# Design review: a minibinder against a Micrococcales ASCH domain-containing protein

Sequence of the target, an ASCH domain-containing protein from Micrococcales (possibly a single domain): MTEQPVIPDGTQDTRIADFWDAARGHLGWGKLDPVMGETVDGAVAPPAWSFGADPVTADALLELVLAGRKTATSTALAELTAADAPLPRVGDVSIVLDSHGDPRALLRTTAVEVVPFDAVDAEHAAAEGEGDLAAWRSEHEAVWRRSLGDAAFSPTTDVVTERFELVYPTTGAAPAVD

Starting binder: SAEEFLAKVEAIQGALDRLLPHILDDYASGKIDDAEFEQDMQVYRYLYRNKERFERLYAKALRAEQ

The predicted pose of the binder on its target:
């Protein structure tokens, strides 16, 4: 129903923790646990989030990620600044939740650029998985004029483009991936 | 709370201080190969990024407490 991430209520924390435990084993972390110490919250799951859209759209975007058809996303730089959030960095991992708050995907960031809105290219728009460049521009202009204000949006508005890969699950999501 | 976030930062720093010499000693002694070394260093970098995350949360919590 809401565009906001589901706030953990204990059962979601357990589901995220269980997902992360399986995923971190895939990353090879478990052999180093004794060195880090059992009391260290360094095993805390990476940031978990969901696509900011109605539940049907959010689940559809997640299915595109799981199918390997969506490998990019965009954020206005001003949105990060307003949230007091850092730029993503290559190598960062995050967990994507479905519309019910269930963890479904671990992503790793593979490229990050800050470019003017009018410099976003067709390859990035295609990697976002929902249409061509014209559609991407029309949709994102409408969204950002609403969220940033008409006076603050311009063709030179800084956009953070992010590429990512699906790290976990490794089966069923992209069977043709080596 | 600010106190909780700072405690997490300190605990993570302690883990980083133990982890790096361990990985380097294993690599130097031949216990792990180049690929295993890079994989273990990814764990180190992830933990370091968690420390940075809690440092930001700590700073944010201090501002909110005024």
């Amino acid at each position: 129903m809401t565009e906001q991430p589901v706030i953990p209520d204990g059962t979601q924390d357990t589901r995220i923790a269980d997902f992360w435990d399986a995923a971190r084993g895939h990353l090879g972390w478990g052999k180093l646990d004794p060195v880090m110490g059992e009391t260290v919250d360094g095993a805390v799951a990476p940031p978990a989030w969901s696509f900011g859209a109605d539940p049907v759209t959010a689940d559809a975007l997640l299915e595109l990620v799981l199918a390997g058809r969506k490998t990019a996303t965009s954020t206005a730089l001003a949105e990060l600044t307003a949230a007091d959030a850092p730029l993503p960095r290559v190598g960062d991992v995050s967990i994507v939740l479905d519309s019910h708050g269930d963890p479904r995907a671990l992503l790793r960031t593979t490229a990050v650029e800050v470019v003017p809105f009018d410099a976003v290219d067709a390859e990035h728009a295609a990697a976002e998985g929902e249409g061509d460049l014209a559609a991407w521009r029309s949709e994102h202009e409408a969204v950002w004029r609403r969220s940033l204000g008409d006076a603050a949006f311009s063709p030179t508005t800084d956009v953070v483009t992010e590429r990512f890969e699906l790290v976990y699950p490794t089966t069923g999501a992209a069977p043709a991936v080596d | 709370s600010a106190e909780e976030f700072l405690a997490k930062v300190e605990a993570i720093q302690g883990a980083l201080d133990r982890l790096l010499p361990h990985i380097l000693d294993d690599y130097a002694s031949g216990k792990i190969d180049d690929a295993e070394f890079e994989q273990d260093m990814q764990v180190y970098r992830y933990l370091y990024r968690n420390k940075e995350r809690f440092e930001r949360l700590y700073a944010k919590a201090l501002r909110a407490e005024q």

Every structure and binding verdict here came from prediction, with nothing measured.

## Trial 1

The predicted interaction suffered when the binder changed Tyr27 to Phe and Arg49 to Tyr. Position 27, in helix 1, had no steady contact either way. In helix 2, Tyr49 rested against target Arg89 but gave up arginine's salt bridge to target Asp92, a plausible cost. Binder Gln39 and Arg53 also lost hydrogen bonds to the target backbone.

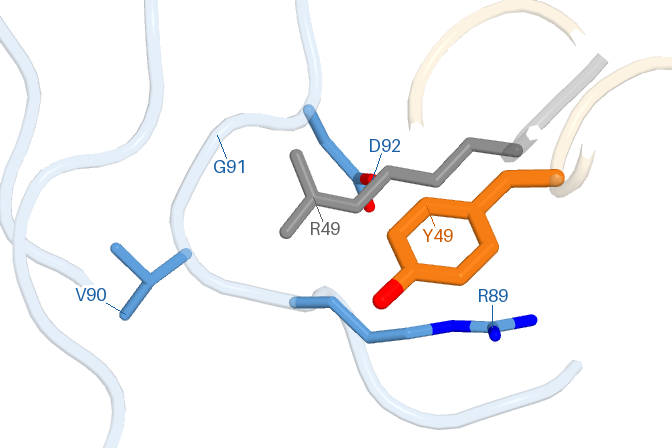
Arg49 to Tyr, with the old side chain gray, the new one orange, and target residues including Arg89 and Asp92 blue. Dashes in these pictures mark polar contacts in a single prediction; the text follows the consensus of the predictions, so the two can differ.

## Trial 2

With Tyr46 to Asp and Arg49 to Tyr, predicted binding went down. Tyr46, in helix 2, had nestled among target Trp20, Trp29, Pro46 and Val93, a hydrophobic pocket probably unsuited to a carboxylate. The variant could not be placed reliably, leaving its contacts unknown.

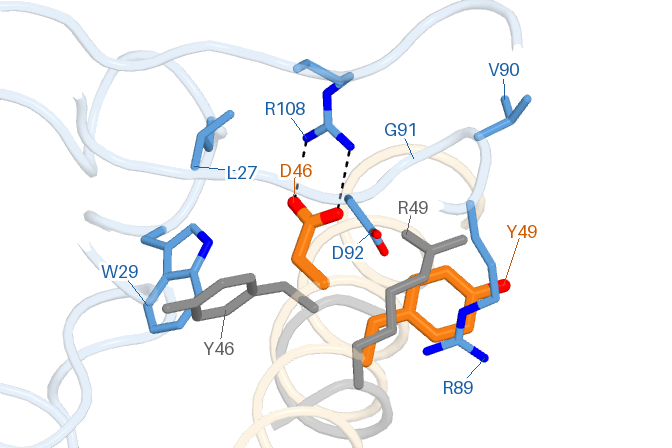
Tyr46 to Asp and Arg49 to Tyr, with target Trp29, Arg89 and Asp92.

## Trial 3

Asp17 to Glu and Asn50 to Gln were together predicted to stabilize binding, and the variant became the current lead. Position 17, in helix 1, stayed uninvolved. In helix 2, Asn50 had only grazed target Val44, whereas the longer glutamine packed against it, which may explain the gain.

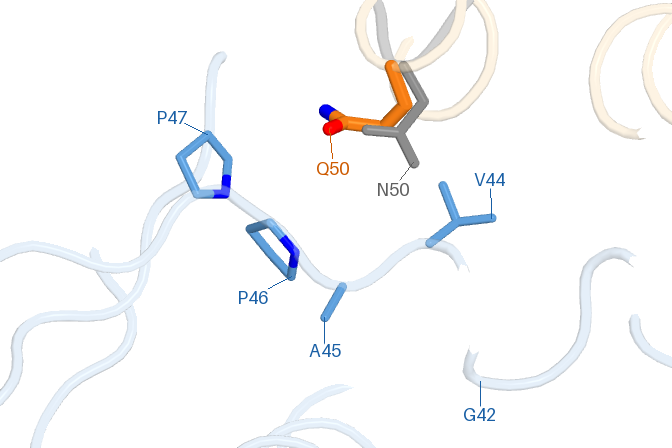
Asn50 to Gln, with target Val44, Ala45 and Pro46.

## Trial 4

The modelled interaction suffered greatly with Arg53 to Trp and Arg63 to Lys, both in helix 2. Arg53 had hydrogen-bonded to the backbone of target Ala45 and lain against target Pro47, while Arg63 formed a salt bridge with target Asp84. No trustworthy pose emerged to show what became of these contacts.

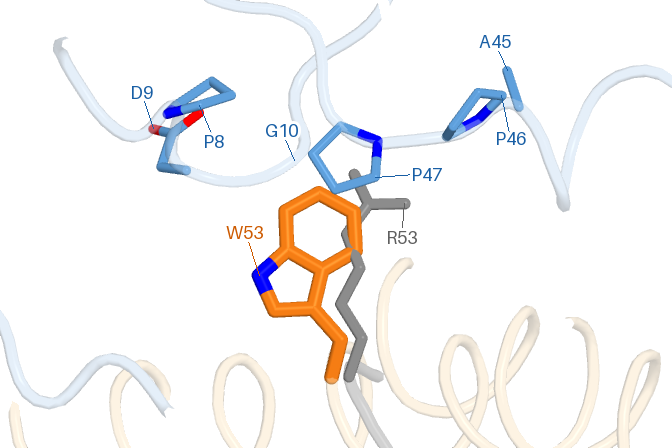
Arg53 to Trp, with target Ala45, Pro46 and Pro47.

## Trial 5

With Tyr46 to Leu and Arg53 to Tyr, expected binding fell. Leu46 still met target Trp29 and Val93 but no longer target Trp20, Pro46 or the Val44 backbone, suggesting an underfilled pocket. Tyr53 packed against target Ile7 and Pro47 without arginine's hydrogen bond. Binder Gln50 gained a bond to the target backbone, while Gln39 lost its own.

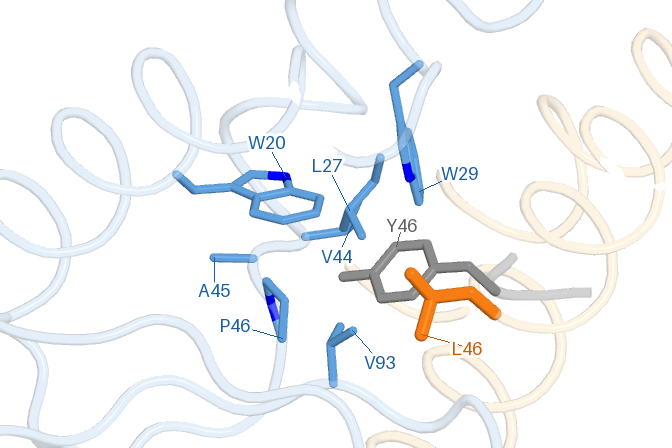
Tyr46 to Leu, with target Trp20, Trp29, Pro46 and Val93.

## Trial 6

For Gln42 to Arg and Phe54 to Glu, the computed verdict was destabilizing. Both helix 2 positions were marginal: Arg42 lost light contact with target Trp29 and Arg108, and Glu54 brushed target Ala43 instead of Val44. The hydrogen bond to target Ala45 passed from binder Arg53 to Gln50. These shifts did not clearly explain the decline.

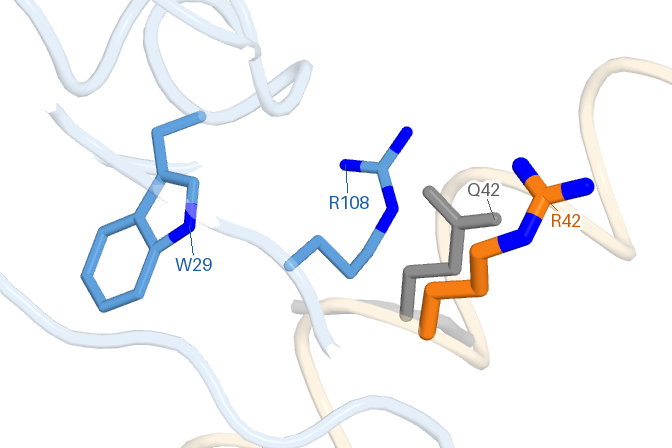
Gln42 to Arg, with target Trp29 and Arg108.

## Trial 7

The predicted interaction benefited from Ala11 to Phe and Leu57 to Glu, and both joined the current lead. In helix 1, alanine had scarcely reached target Thr39 and Val40, but the phenyl ring settled against target Thr39 and Val44. That added packing was the likelier cause, since position 57, in helix 2, made no lasting contact before or after.

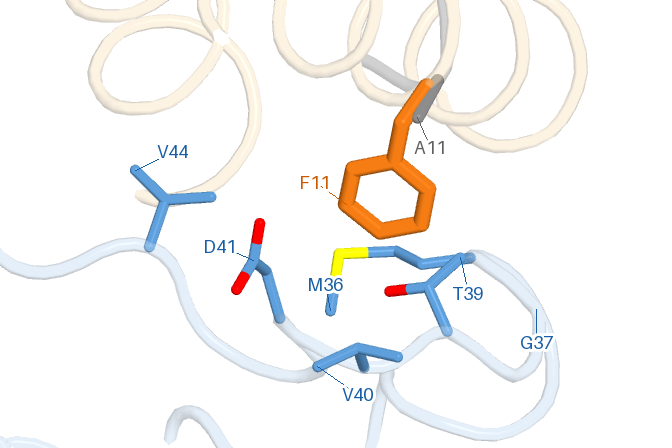
Ala11 to Phe, with target Thr39, Val40 and Val44.

## Trial 8

With Lys8 to Glu and Lys60 to Phe, modelled binding went down. In helix 1, Glu8 replaced an unengaged lysine and put a negative charge near target Asp41. In helix 2, Lys60 had hydrogen-bonded to the backbone of target Ala83 and packed against target Asp84, whereas Phe60 merely skimmed the latter. Either substitution could have hurt.

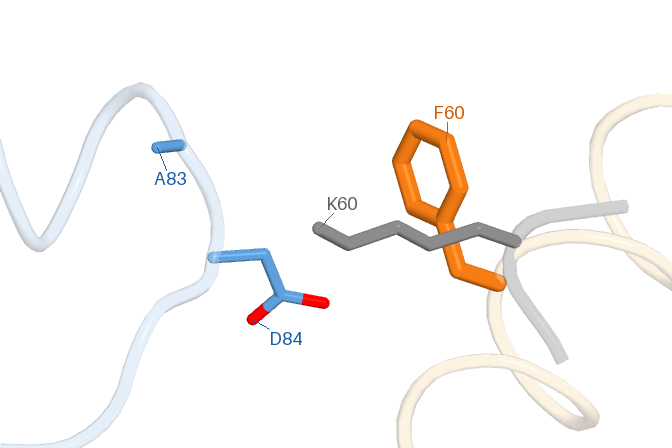
Lys60 to Phe, with target Ala83 and Asp84.

## Trial 9

Lys8 to Arg with Lys60 to Phe was predicted to destabilize binding. Neither new side chain held a steady contact. Because position 8 stayed positive this time, losing Lys60's contacts was the simplest explanation common to this trial and the previous one.

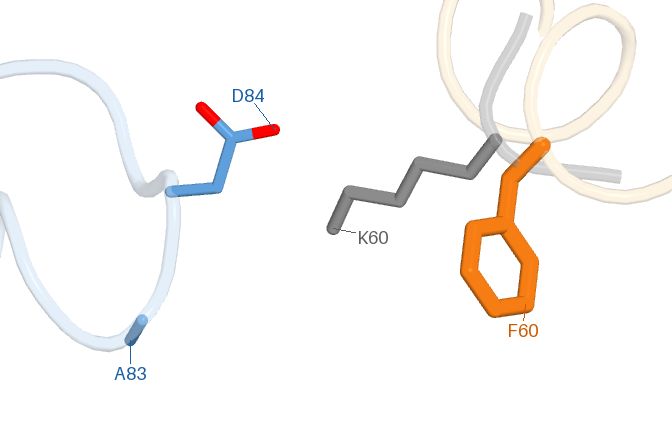
Lys60 to Phe, with target Ala83 and Asp84.

## Trial 10

The computed interaction suffered heavily with Asp40 to Asn and Tyr46 to Lys. Asp40, in helix 2, had formed a salt bridge with target Lys31 and packed against target Leu32. Neutralizing it and charging the pocket residue were both plausible penalties, but the variant's placement was too uncertain to interpret.

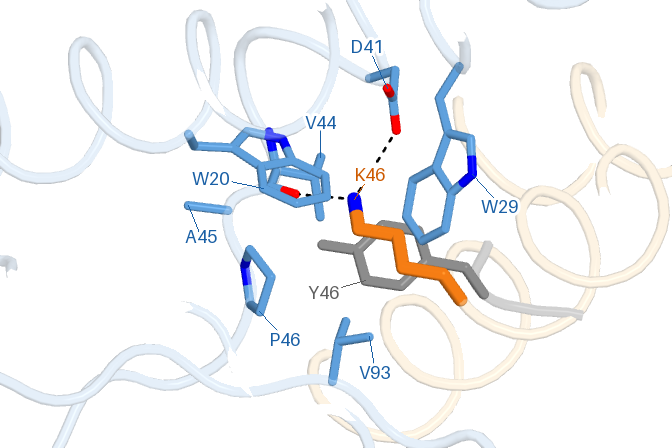
Tyr46 to Lys, with target Trp20, Trp29 and Val93.

## Trial 11

With Gln13 to Glu and Tyr46 to Phe, predicted binding went up, and both were carried forward. Position 13, in helix 1, remained without a steady partner. Phe46 gave up the hydrogen bond to target Val44, kept the pocket contacts, and added packing against target Val44 and Ala45. The ring may have seated better without its hydroxyl.

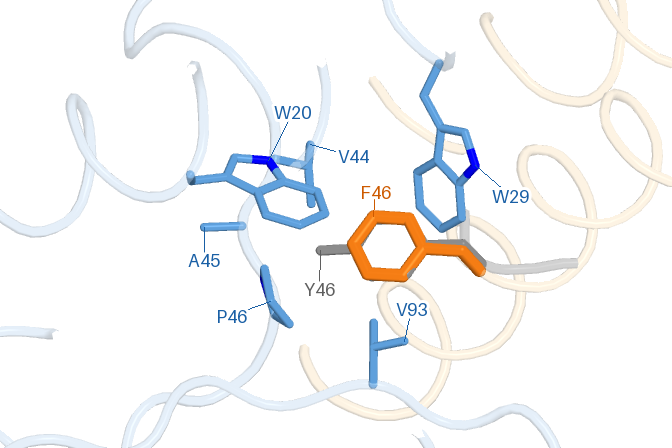
Tyr46 to Phe, with target Trp20, Trp29, Val44 and Ala45.

## Trial 12

Phe11 to Met with Arg49 to Lys was modelled as strongly destabilizing. In the current lead, Phe11 covered target Gly37, Glu38, Thr39 and Val44, while methionine met only target Val40. Lys49 kept the salt bridge to target Asp92 but stopped packing against target Arg89, whose like charge remained close. Binder Glu52 lost its bridge to that arginine, and Lys60 also disengaged.

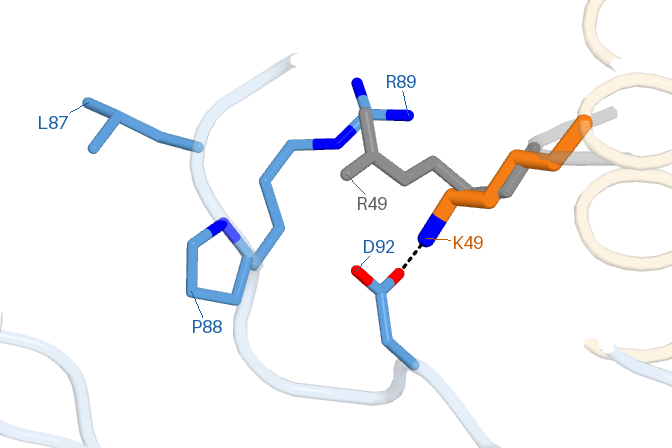
Arg49 to Lys, with target Arg89 and Asp92.

## Trial 13

The expected interaction suffered severely with Phe11 to Val and Arg53 to Gly. Valine reached only target Thr39 and Val40, and glycine retained none of Arg53's contacts, so both were probably too small. Binder Leu47 parted from target Val44, and Lys60 again lost its hold.

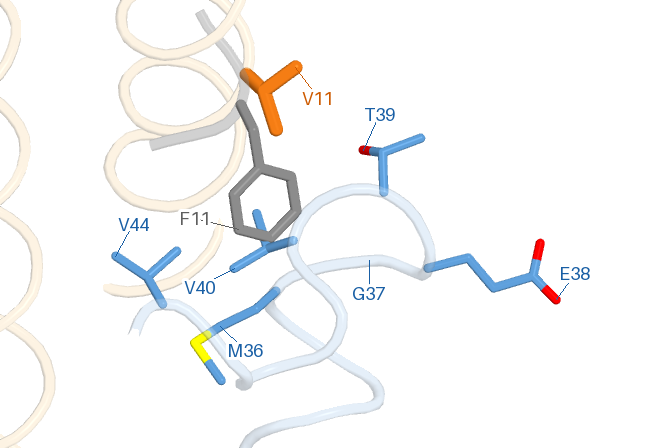
Phe11 to Val, with target Gly37, Thr39, Val40 and Val44.

## Trial 14

With Ala15 to Met and Asp40 to Glu, computed binding dropped. Met15, in helix 1, lay against target Met36 as alanine had. Glu40 still touched target Leu32 but lost the salt bridge to target Lys31, suggesting that length mattered as well as charge. Binder Leu19, Leu47 and Lys60 also shed contacts.

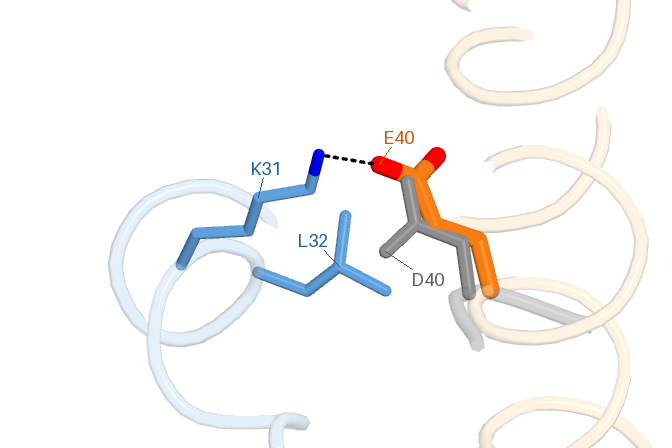
Asp40 to Glu, with target Lys31 and Leu32.

## Trial 15

For Phe11 to Ser and Arg49 to His, the predicted verdict was strongly destabilizing. Serine only grazed target Thr39. His49 still packed against target Arg89 but offered target Asp92 a hydrogen bond in place of a salt bridge. Both changes probably contributed, and binder Lys60 also lost its hydrogen bond.

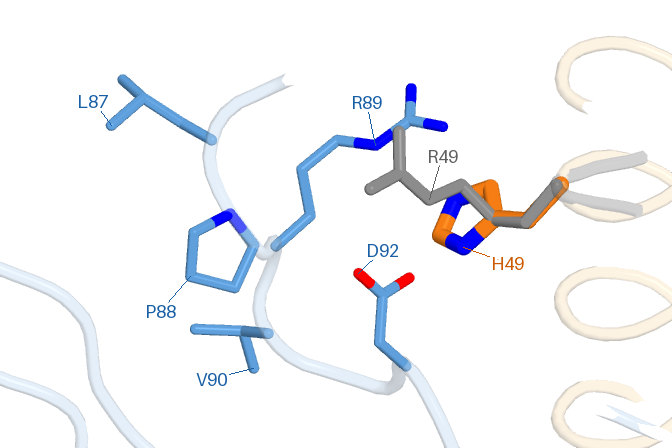
Arg49 to His, with target Arg89 and Asp92.

## Trial 16

The modelled interaction suffered greatly with Phe46 to Tyr and Arg49 to Leu. Tyrosine resumed its earlier contacts, while leucine hardly reached target Arg89 and Asp92, and binder Lys60 lost its hydrogen bond. Earlier leads had accommodated Tyr46, which cast more suspicion on Leu49, though the reversion may have contributed.

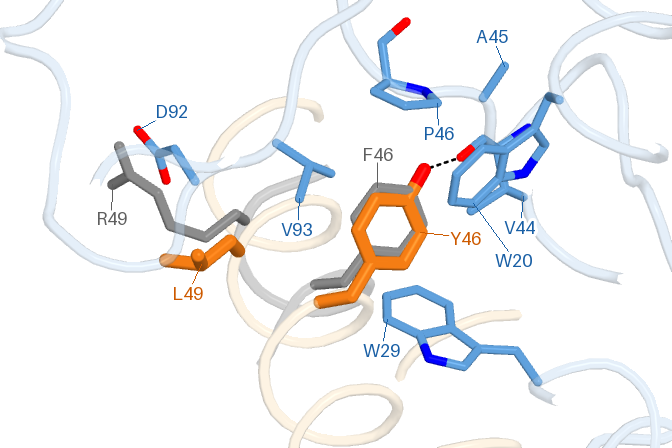
Phe46 to Tyr and Arg49 to Leu, with target Trp20, Trp29, Val44 and Asp92.

## Trial 17

With Arg53 to Gln and Phe54 to Asn, predicted binding fell sharply. Gln53 lost the hydrogen bond to target Ala45 and only brushed target Pro47. Phe54 had by now come to rest against target Val44, a contact asparagine did not keep. Lost reach and lost hydrophobic surface were both plausible causes.

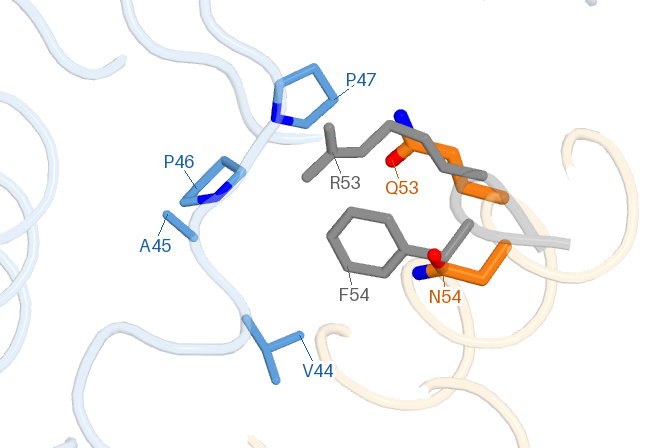
Arg53 to Gln and Phe54 to Asn, with target Val44, Ala45 and Pro47.

## The resulting design

The best design overall came from trial 11 and was predicted to bind far better than the start. It carried Ala11 to Phe, Gln13 to Glu, Asp17 to Glu, Tyr46 to Phe, Asn50 to Gln and Leu57 to Glu, and its interface was modelled with confidence.

Final binder: SAEEFLAKVEFIEGALERLLPHILDDYASGKIDDAEFEQDMQVYRFLYRQKERFEREYAKALRAEQ

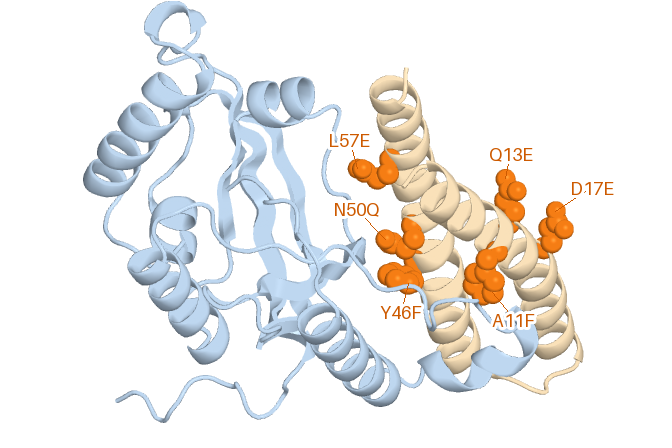
The final complex, with the target pale blue, the binder pale orange, and side chains that differ from the start as orange spheres.

## What this target wants

The predictions favored a hydrophobic core: Phe46 in the pocket lined by target Trp20, Trp29, Pro46 and Val93, and Phe11 across the target loop from Gly37 to Val44. Binder Gln50 and Phe54 added packing against target Val44. Binder Leu19, Val43 and Leu47, never varied, together covered target Leu32, Val35 and Met36.

Around that core, they favored polar side chains of particular charge and reach: Asp40 for target Lys31, Arg49 for target Asp92, Arg53 for the backbone of target Ala45, and Lys60 for that of target Ala83.

They disfavored variants with a charged or smaller aliphatic residue at binder position 46, Met, Val or Ser in place of Phe11, or replacements of those polar residues, even ones that conserved charge. Because substitutions always came in pairs, each single-position preference remains an inference.